Client: The target is a U-box domain-containing protein from Pentapetalae. What chemical problem does its site pose for a minibinder?

Consultant: The site is mostly helical, with leucines and a tryptophan lying among charged and polar side chains. A binder has to cover the greasy surface while leaving the polar groups with partners or access to water.

Client: Here is the target sequence: MERNRENLAREGAVGGLIGYLSTAEIHKRSLAPMAMSAIENLLSVATAKDAIINHPSGVKAIVKMVFRVSDHQGSESAVNSLLLICSDSKSAREKAIVDGVLTQLLLLLQSQCNGRIKTKARMLLKLLRSMWNE

And here is the 90-residue starting binder: MKITLKPIKKFLKEEGVSVDIFVNSIKHQAEDKGMPPEKTEKLLKAIRKAAEAEDEDEVEDEDADEELKALVPGEEAYQEAQENKLESLA

Predicted structure:
């Protein structure tokens, strides 16, 4: 019973966080890096992970956060999140490609982000390679 | 950071990304954003040309650079505005 309330609260948090990240004015939202970090943390919970993957805008919201010029925290959280969901879900990989993750990763690798983030970006590109013959 | 077609060949080669997959991804982004089909086809041709260029310096297509820039979310513009604001305080 208590575990079910926790799961429902996490699912409600997922919807709120995706809604926040999906706004057209995300570049004006000072809490975007923290919201992205919260999404990343929720991905350790199976029901929240499924809710994010199945949300109509969940993957797209994360992809939009991959390249952020002055916010390496948001970028790292977004790449980490995509590594987690794309490893388990072909539909998430397909959504990420359609939503423009390759363009975002091109820009991230050209940016002045640290090597840890670039290594993770290349790991994500390796993971996505399964789509090249489909 | 300046958004151009110049780094595309190096990115595709170094990261093992198929040019066809990359071009198709850009096509989907352009269609999602409502880009006119004629502009979309010009952009895709420019990307394929950039992927075949011998040297990044030979990749000069300001119209294609602007269309690619239009597909990037507004974070770049917001961060540039904030950086300009900070510099104006000096």
């Amino acid at each position: 019973m208590e575990r079910n309330r926790e799961n429902l609260a996490r699912e409600g948090a997922v919807g709120g966080l995706i809604g926040y990240l999906s706004t057209a004015e995300i570049h004006k939202r000072s809490l975007a890096p923290m919201a992205m970090s919260a999404i990343e943390n929720l991905l350790s919970v199976a029901t929240a992970k499924d809710a994010i993957i199945n949300h109509p805008s969940g993957v797209k919201a994360i992809v939009k956060m991959v390249f952020r010029v002055s916010d390496h925290q948001g970028s790292e959280s977004a790449v980490n999140s995509l590594l987690l969901i794309c490893s388990d879900s072909k539909s998430a990989r397909e959504k990420a490609i359609v939503d423009g993750v390759l363009t975002q990763l091109l820009l991230l690798l050209q940016s002045q982000c640290n090597g840890r983030i670039k290594t993770k970006a290349r790991m994500l590109l390796k993971l996505l390679r399964s789509m090249w013959n489909e | 950071m300046k958004i151009t077609l110049k780094p595309i060949k190096k990115f595709l080669k170094e990261e093992g990304v198929s040019v066809d997959i990359f071009v198709n991804s850009i096509k989907h982004q352009a269609e999602d954003k409502g880009m006119p089909p004629e502009k979309t086809e010009k952009l895709l041709k420019a990307i394929r040309k950039a992927a075949e260029a011998e040297d990044e310096d030979e990749v000069e297509d300001e119209d294609a650079d602007e269309e690619l820039k239009a597909l990037v979310p507004g974070e770049e513009a917001y961060q540039e505005a904030q950086e300009n604001k900070l510099e104006s305080l000096a």

What are the candidates judged on?

Consultant: All structures and binding outcomes here are computed predictions, not measurements. Each candidate is compared with the baseline, the best design so far, and every change is in the binder.

Client: Does I21→F + D65→N leave affinity intact?

Consultant: Predicted affinity actually increases. In binder helix 2, I21 touches only the target's W132, whereas F21 also reaches I97, L102, L128 and R129. The binder's G16 gains a backbone hydrogen bond to target R129, and its N24 and S25 meet target W132 and L102, respectively. In exchange, binder V17 and S18 leave W132, and binder P7 leaves target L106.

Position 65 has no lasting contact in either form, so the likely explanation is that the larger ring fills a hydrophobic patch, though neither change is tested alone. Both enter the baseline.

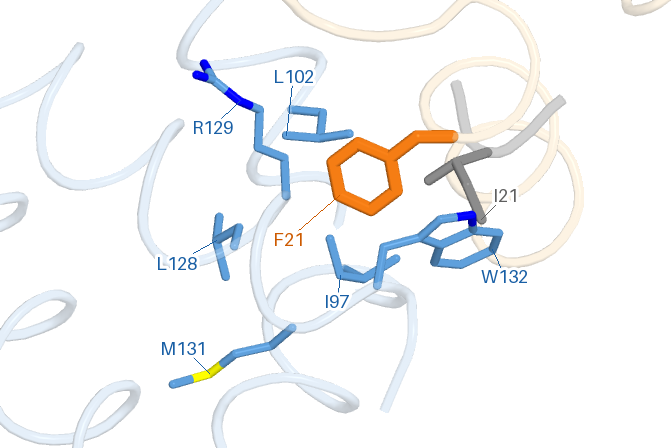
I21→F beside target I97, L102, L128, R129, M131 and W132, with the old side chain gray, the new one orange and target residues blue. Here and below, any dashes link polar atoms that lie close in one sampled model; only those that persist from model to model count as bonds in the text.

Client: How does E76→F compare with that baseline?

Consultant: It probably underperforms. In binder helix 5, E76 only grazes target H27. F76 finds target F67, but the pose shifts: binder F21 gives up target L128 and R129 for M131, and the backbone hydrogen bond of binder G16 moves from target R129 to W132. The new aromatic contact seems to cost a better fit elsewhere, and the change is dropped.

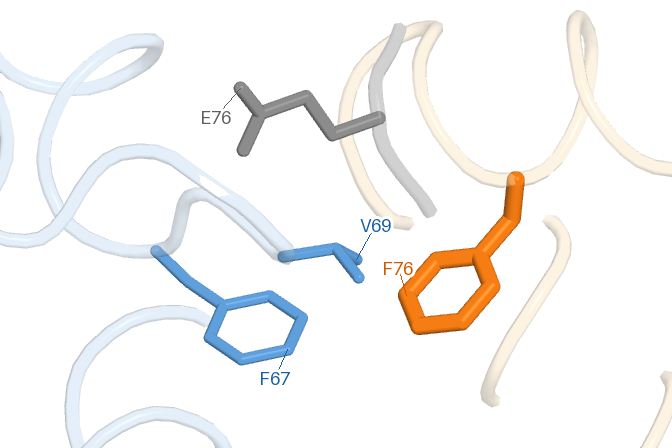
E76→F near target F67 and V69, with the old binder laid onto the new pose.

Client: Stronger or weaker with P7→A?

Consultant: Stronger, by prediction. In binder helix 1, P7 rests against target Q110, while A7 makes a backbone hydrogen bond to it. Binder I3 moves from target L107 to T103 and L106, and binder I8 also reaches L106. Proline constrains the backbone and lacks an amide hydrogen, so removing it may let this stretch settle against the target. A7 joins the baseline.

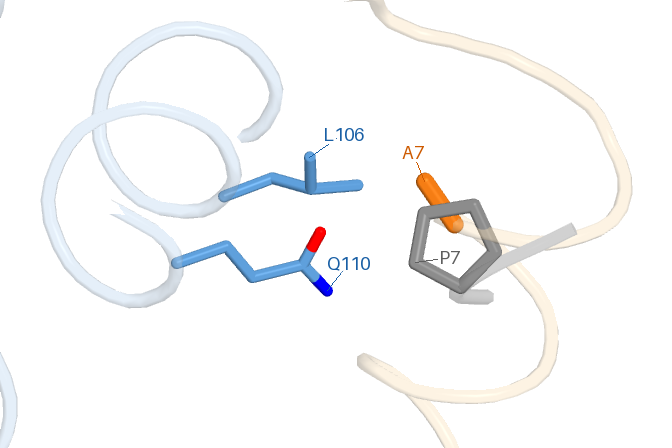
P7→A with target L106 and Q110.

Client: Good or bad for binding: A7→Q + F22→V?

Consultant: Bad, by a large predicted margin. Q7 keeps the backbone hydrogen bond to target Q110 and adds further hydrogen bonding and packing there. But F22, in binder helix 2, lies against target L102 and L106, and the smaller V22 hardly reaches L102. Lost hydrophobic coverage is the plausible cause, although this pairing cannot clear Q7. Neither change is kept.

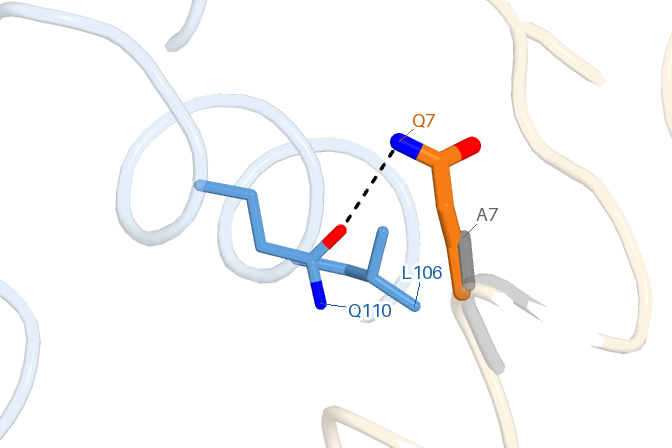
A7→Q with target L106 and Q110.

Client: Does affinity survive G74→T?

Consultant: Yes, predicted affinity is intact. This loop glycine has no stable contact, and threonine only brushes target L107. Binder F22 and V72 both pick up target T103 without evident benefit, so the baseline stays.

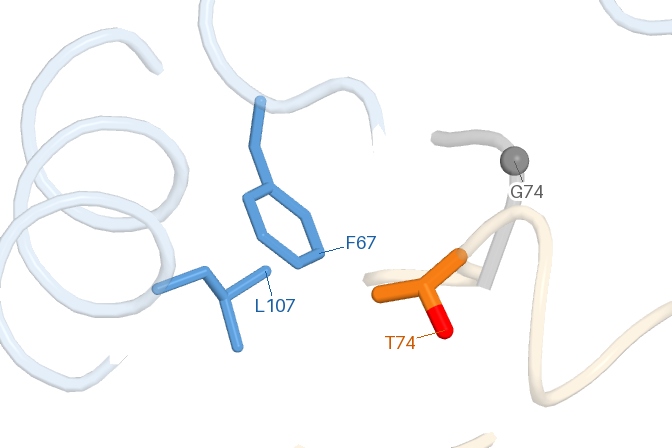
G74→T with target F67 and L107.

Client: How do you rate I8→M + E15→T against the baseline?

Consultant: It probably matches it. M8 loosens the contact that I8 has with target L106. In binder helix 1, E15 lies along target L109, R122 and L125, forms a salt bridge with R122, and has a backbone hydrogen bond to R129. T15 retains only the L125 contact and the backbone bond.

Meanwhile, binder F11 gains target L109, binder P73 gains target G100, and binder V17 loses target L125. The salt bridge appears dispensable in this combination, perhaps because the repacking compensates. Neither change carries forward.

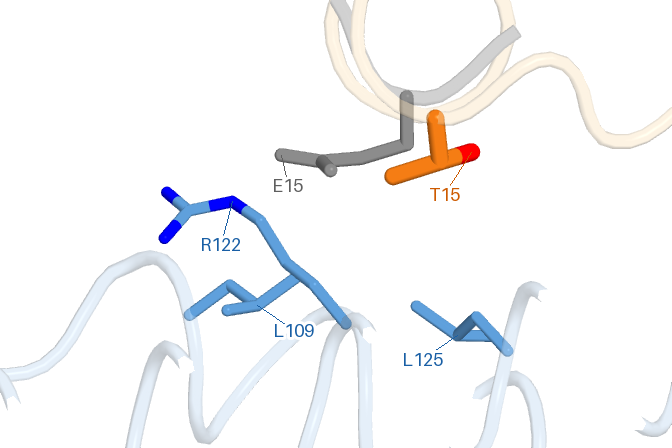
E15→T with target L109, R122 and L125.

Client: Which word fits binding with A81→I, stronger or weaker?

Consultant: Neither; it is predicted to be about equal. Neither residue at this helix 5 position keeps contact with the target, so the extra hydrophobic bulk presumably has nothing there to cover. A81 stays.

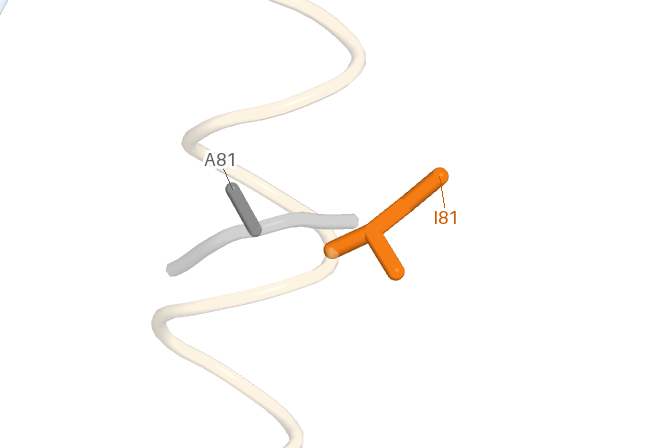
A81→I, with the old binder laid onto the new pose and no target residue close enough to draw.

Client: Is P73→N good or bad for binding?

Consultant: Neither, according to the prediction. The loop proline leans on target K64, while asparagine just skims target L107. Binder F22 and V72 again gain target T103. The K64 contact looks easy to give up, and the baseline is unchanged.

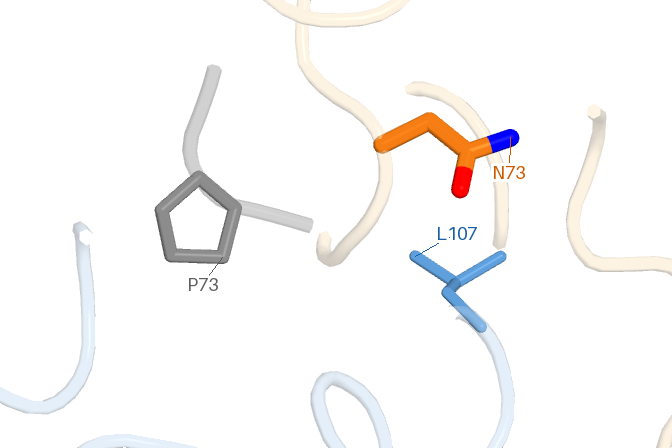
P73→N near target L107, with the old binder laid onto the new pose.

Client: Does E15→L leave affinity intact?

Consultant: No, predicted affinity drops. Leucine preserves the contacts with target L109, R122 and L125 and the backbone bond to R129, but cannot pair with the arginine's charge. Binder F22 and V72 gain target T103 without rescuing it. Since the threonine candidate also lacks the salt bridge and holds level, the trouble may be a wholly nonpolar side chain near the target's arginines. E15 stays.

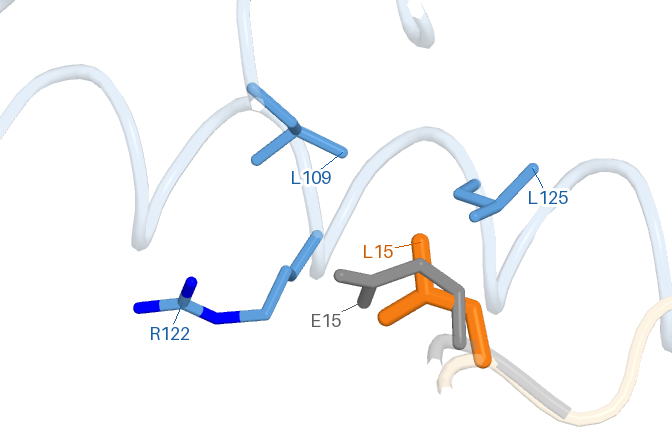
E15→L with target L109, R122 and L125.

Client: And how does E15→I measure up?

Consultant: It probably underperforms the baseline by a wide margin. Isoleucine keeps target L125 and the backbone bond to R129, but loses L109 and R122. Binder I3 and I8 also come off target L106, and binder G16 loses its bond to R129. New contacts from binder V17 and S18 to target W132, and from binder F21 to target M131, do not make up the difference.

Branching near the backbone is unlikely to be the whole explanation, because threonine branches there too. A preference for polarity fits all three replacements, with the caution that threonine comes paired with M8. The change is dropped.

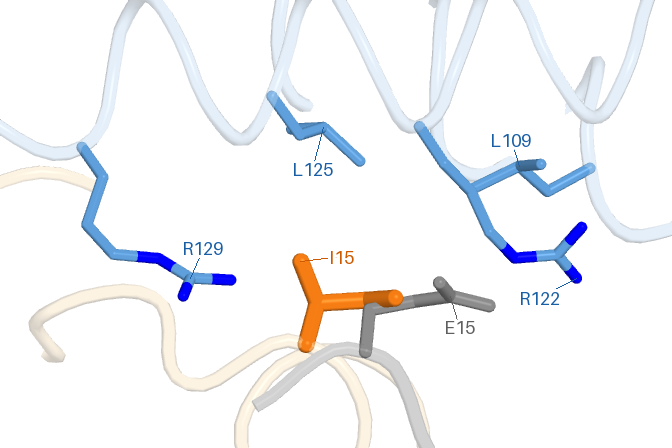
E15→I with target L109, R122, L125 and R129.

Client: Is binding stronger or weaker with A7→T?

Consultant: About equal, as modelled. Threonine keeps alanine's backbone hydrogen bond to target Q110, which suggests that the backbone matters more here than the choice between these small side chains. Binder G16 loses its bond to target R129 at no clear cost. The baseline keeps A7.

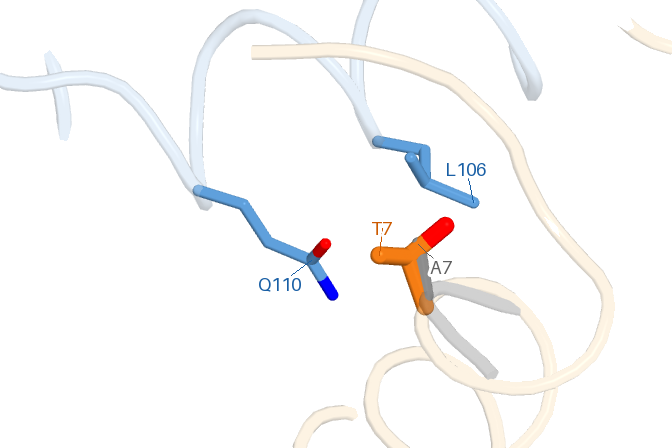
A7→T with target L106 and Q110.

Client: Good or bad: A77→H?

Consultant: Neither good nor bad for predicted binding. Histidine offers a ring and hydrogen-bonding groups, yet like alanine it finds no steady target partner from this spot in helix 5. The bond between binder G16 and target R129 again disappears, so it seems not to be essential. A77 remains.

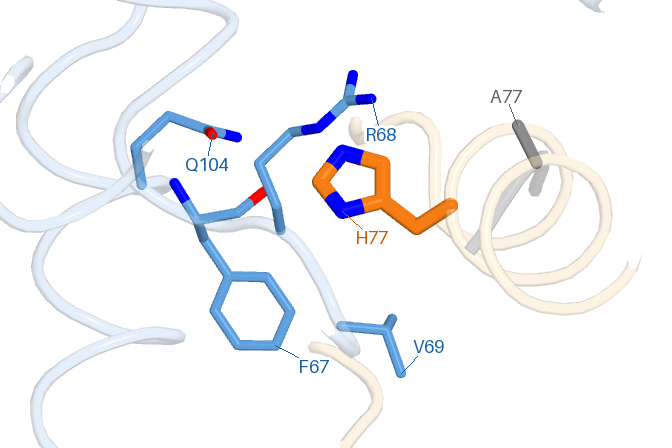
A77→H near target F67, R68, V69 and Q104, with the old binder laid onto the new pose.

Client: Is affinity preserved with Q29→Y?

Consultant: Yes, it is expected to hold. In binder helix 2, Q29 touches target G100 and hydrogen-bonds to T103. Tyrosine gives up that bond and lies across target D99 and G100. Broader packing may offset the lost polar contact, but with no net gain, Q29 stays.

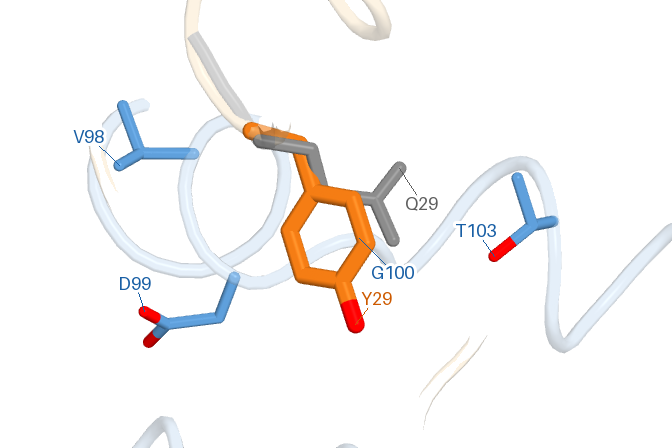
Q29→Y with target V98, D99, G100 and T103.

Client: How does F11→L fare against the baseline?

Consultant: It probably falls far short. In binder helix 1, F11 spans target L106 and L125. Leucine keeps L106 and touches target Q110, but no longer reaches L125. Binder I3 and I8 lose L106 as well, and binder A7 loses its backbone bond to Q110. Hydrophobicity alone seems insufficient: the ring's reach may seat this whole end of the binder. F11 is retained.

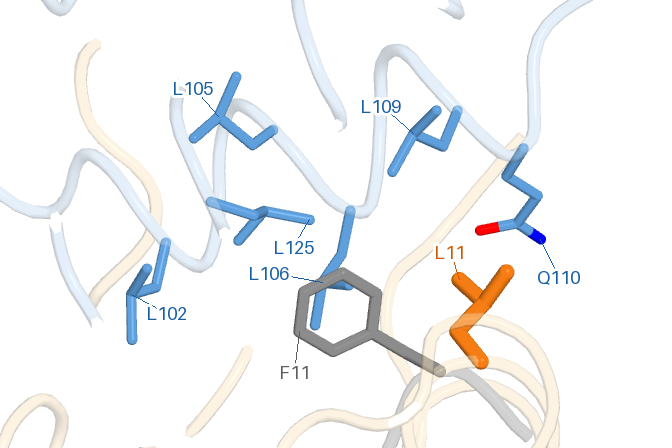
F11→L with target L102, L105, L106, L109, Q110 and L125.

Client: Stronger or weaker for A77→S?

Consultant: Neither; computed binding is about equal. Serine, like alanine and histidine, makes no persistent target contact here, so its hydroxyl apparently adds nothing to the interface. The baseline stands.

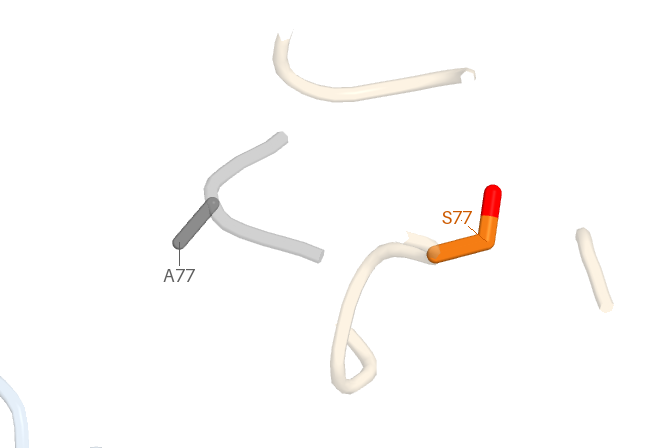
A77→S, with the old binder laid onto the new pose and no target residue near enough to draw.

Client: Is D20→N + E75→D good or bad for binding?

Consultant: The prediction says neither. Binder position 20 only skirts target W132, whether charged or neutral. Binder E75 has no steady partner in the baseline, while the shorter D75 meets target H27. Both positions seem peripheral, and neither change is adopted.

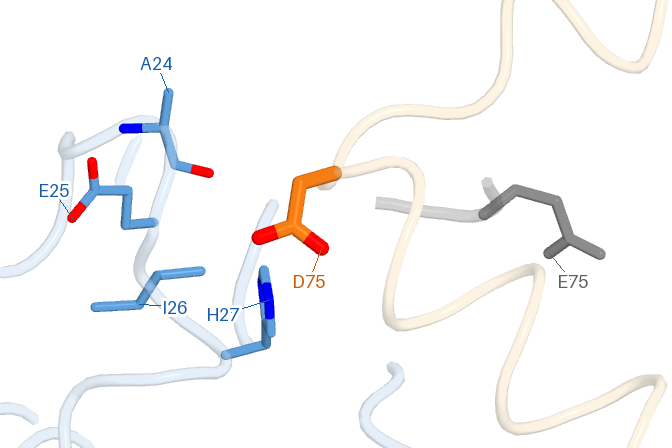
E75→D near target A24, E25, I26 and H27, with the old binder laid onto the new pose.

Client: Does D32→R leave affinity intact?

Consultant: Yes, modelled affinity is intact. In binder helix 2, D32 forms a salt bridge with target K60 but sits near the like charge of target D99. Arginine pairs with D99 instead, and both versions touch target V98. The target offers a partner for either charge, which may explain the even trade. D32 stays.

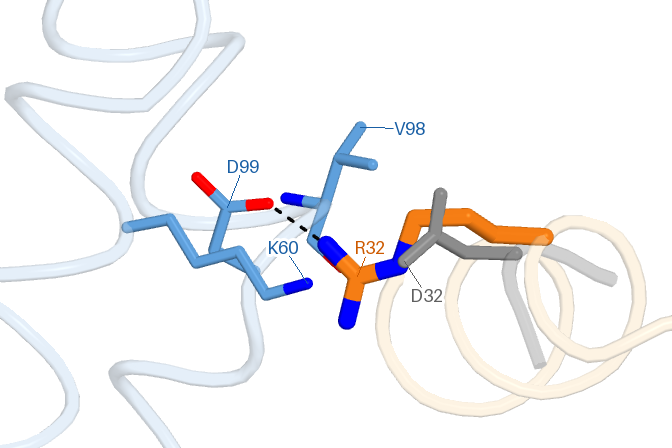
D32→R with target K60, V98 and D99.

Client: Which design comes out best overall?

Consultant: The one carrying P7→A + I21→F + D65→N. It is predicted to bind far better than the start, and its interface is modelled with confidence. Its sequence is: MKITLKAIKKFLKEEGVSVDFFVNSIKHQAEDKGMPPEKTEKLLKAIRKAAEAEDEDEVEDEDANEELKALVPGEEAYQEAQENKLESLA

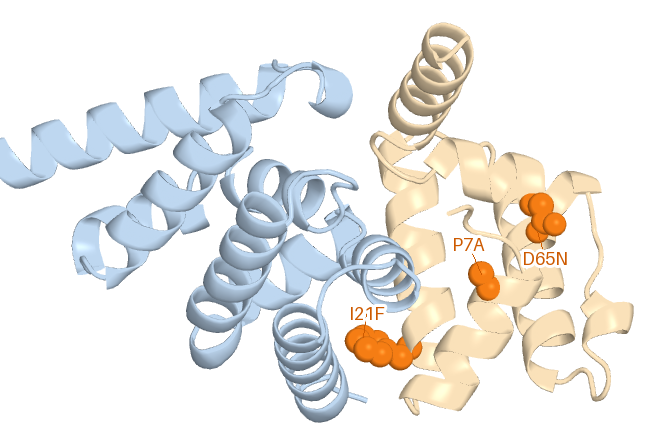
The whole final complex, with the target pale blue, the binder pale orange and the side chains that differ from the start as orange spheres.

Client: So what does this target want from a binder?

Consultant: The predictions favor large aromatic side chains over its leucine-rich surface. Binder F11 spans target L106 and L125, binder F22 covers target L102 and L106, and binder F21 sits among target I97, L102, L128, R129 and W132. The evidence is most direct for F11, since positions 21 and 22 change only alongside others.

Around that core, they favor a small residue other than proline at binder position 7, with its backbone bonded to target Q110, and a polar one at position 15, where glutamate pairs with target R122. Farther along helix 2, position 29 accepts glutamine or tyrosine, and position 32 accepts either charge.

They argue against shrinking the core rings, putting leucine or isoleucine at position 15, or adding an outlying aromatic such as binder F76, which comes with a shifted pose. The other changes tried in helix 5 and the loop before it offer no clear predicted gain.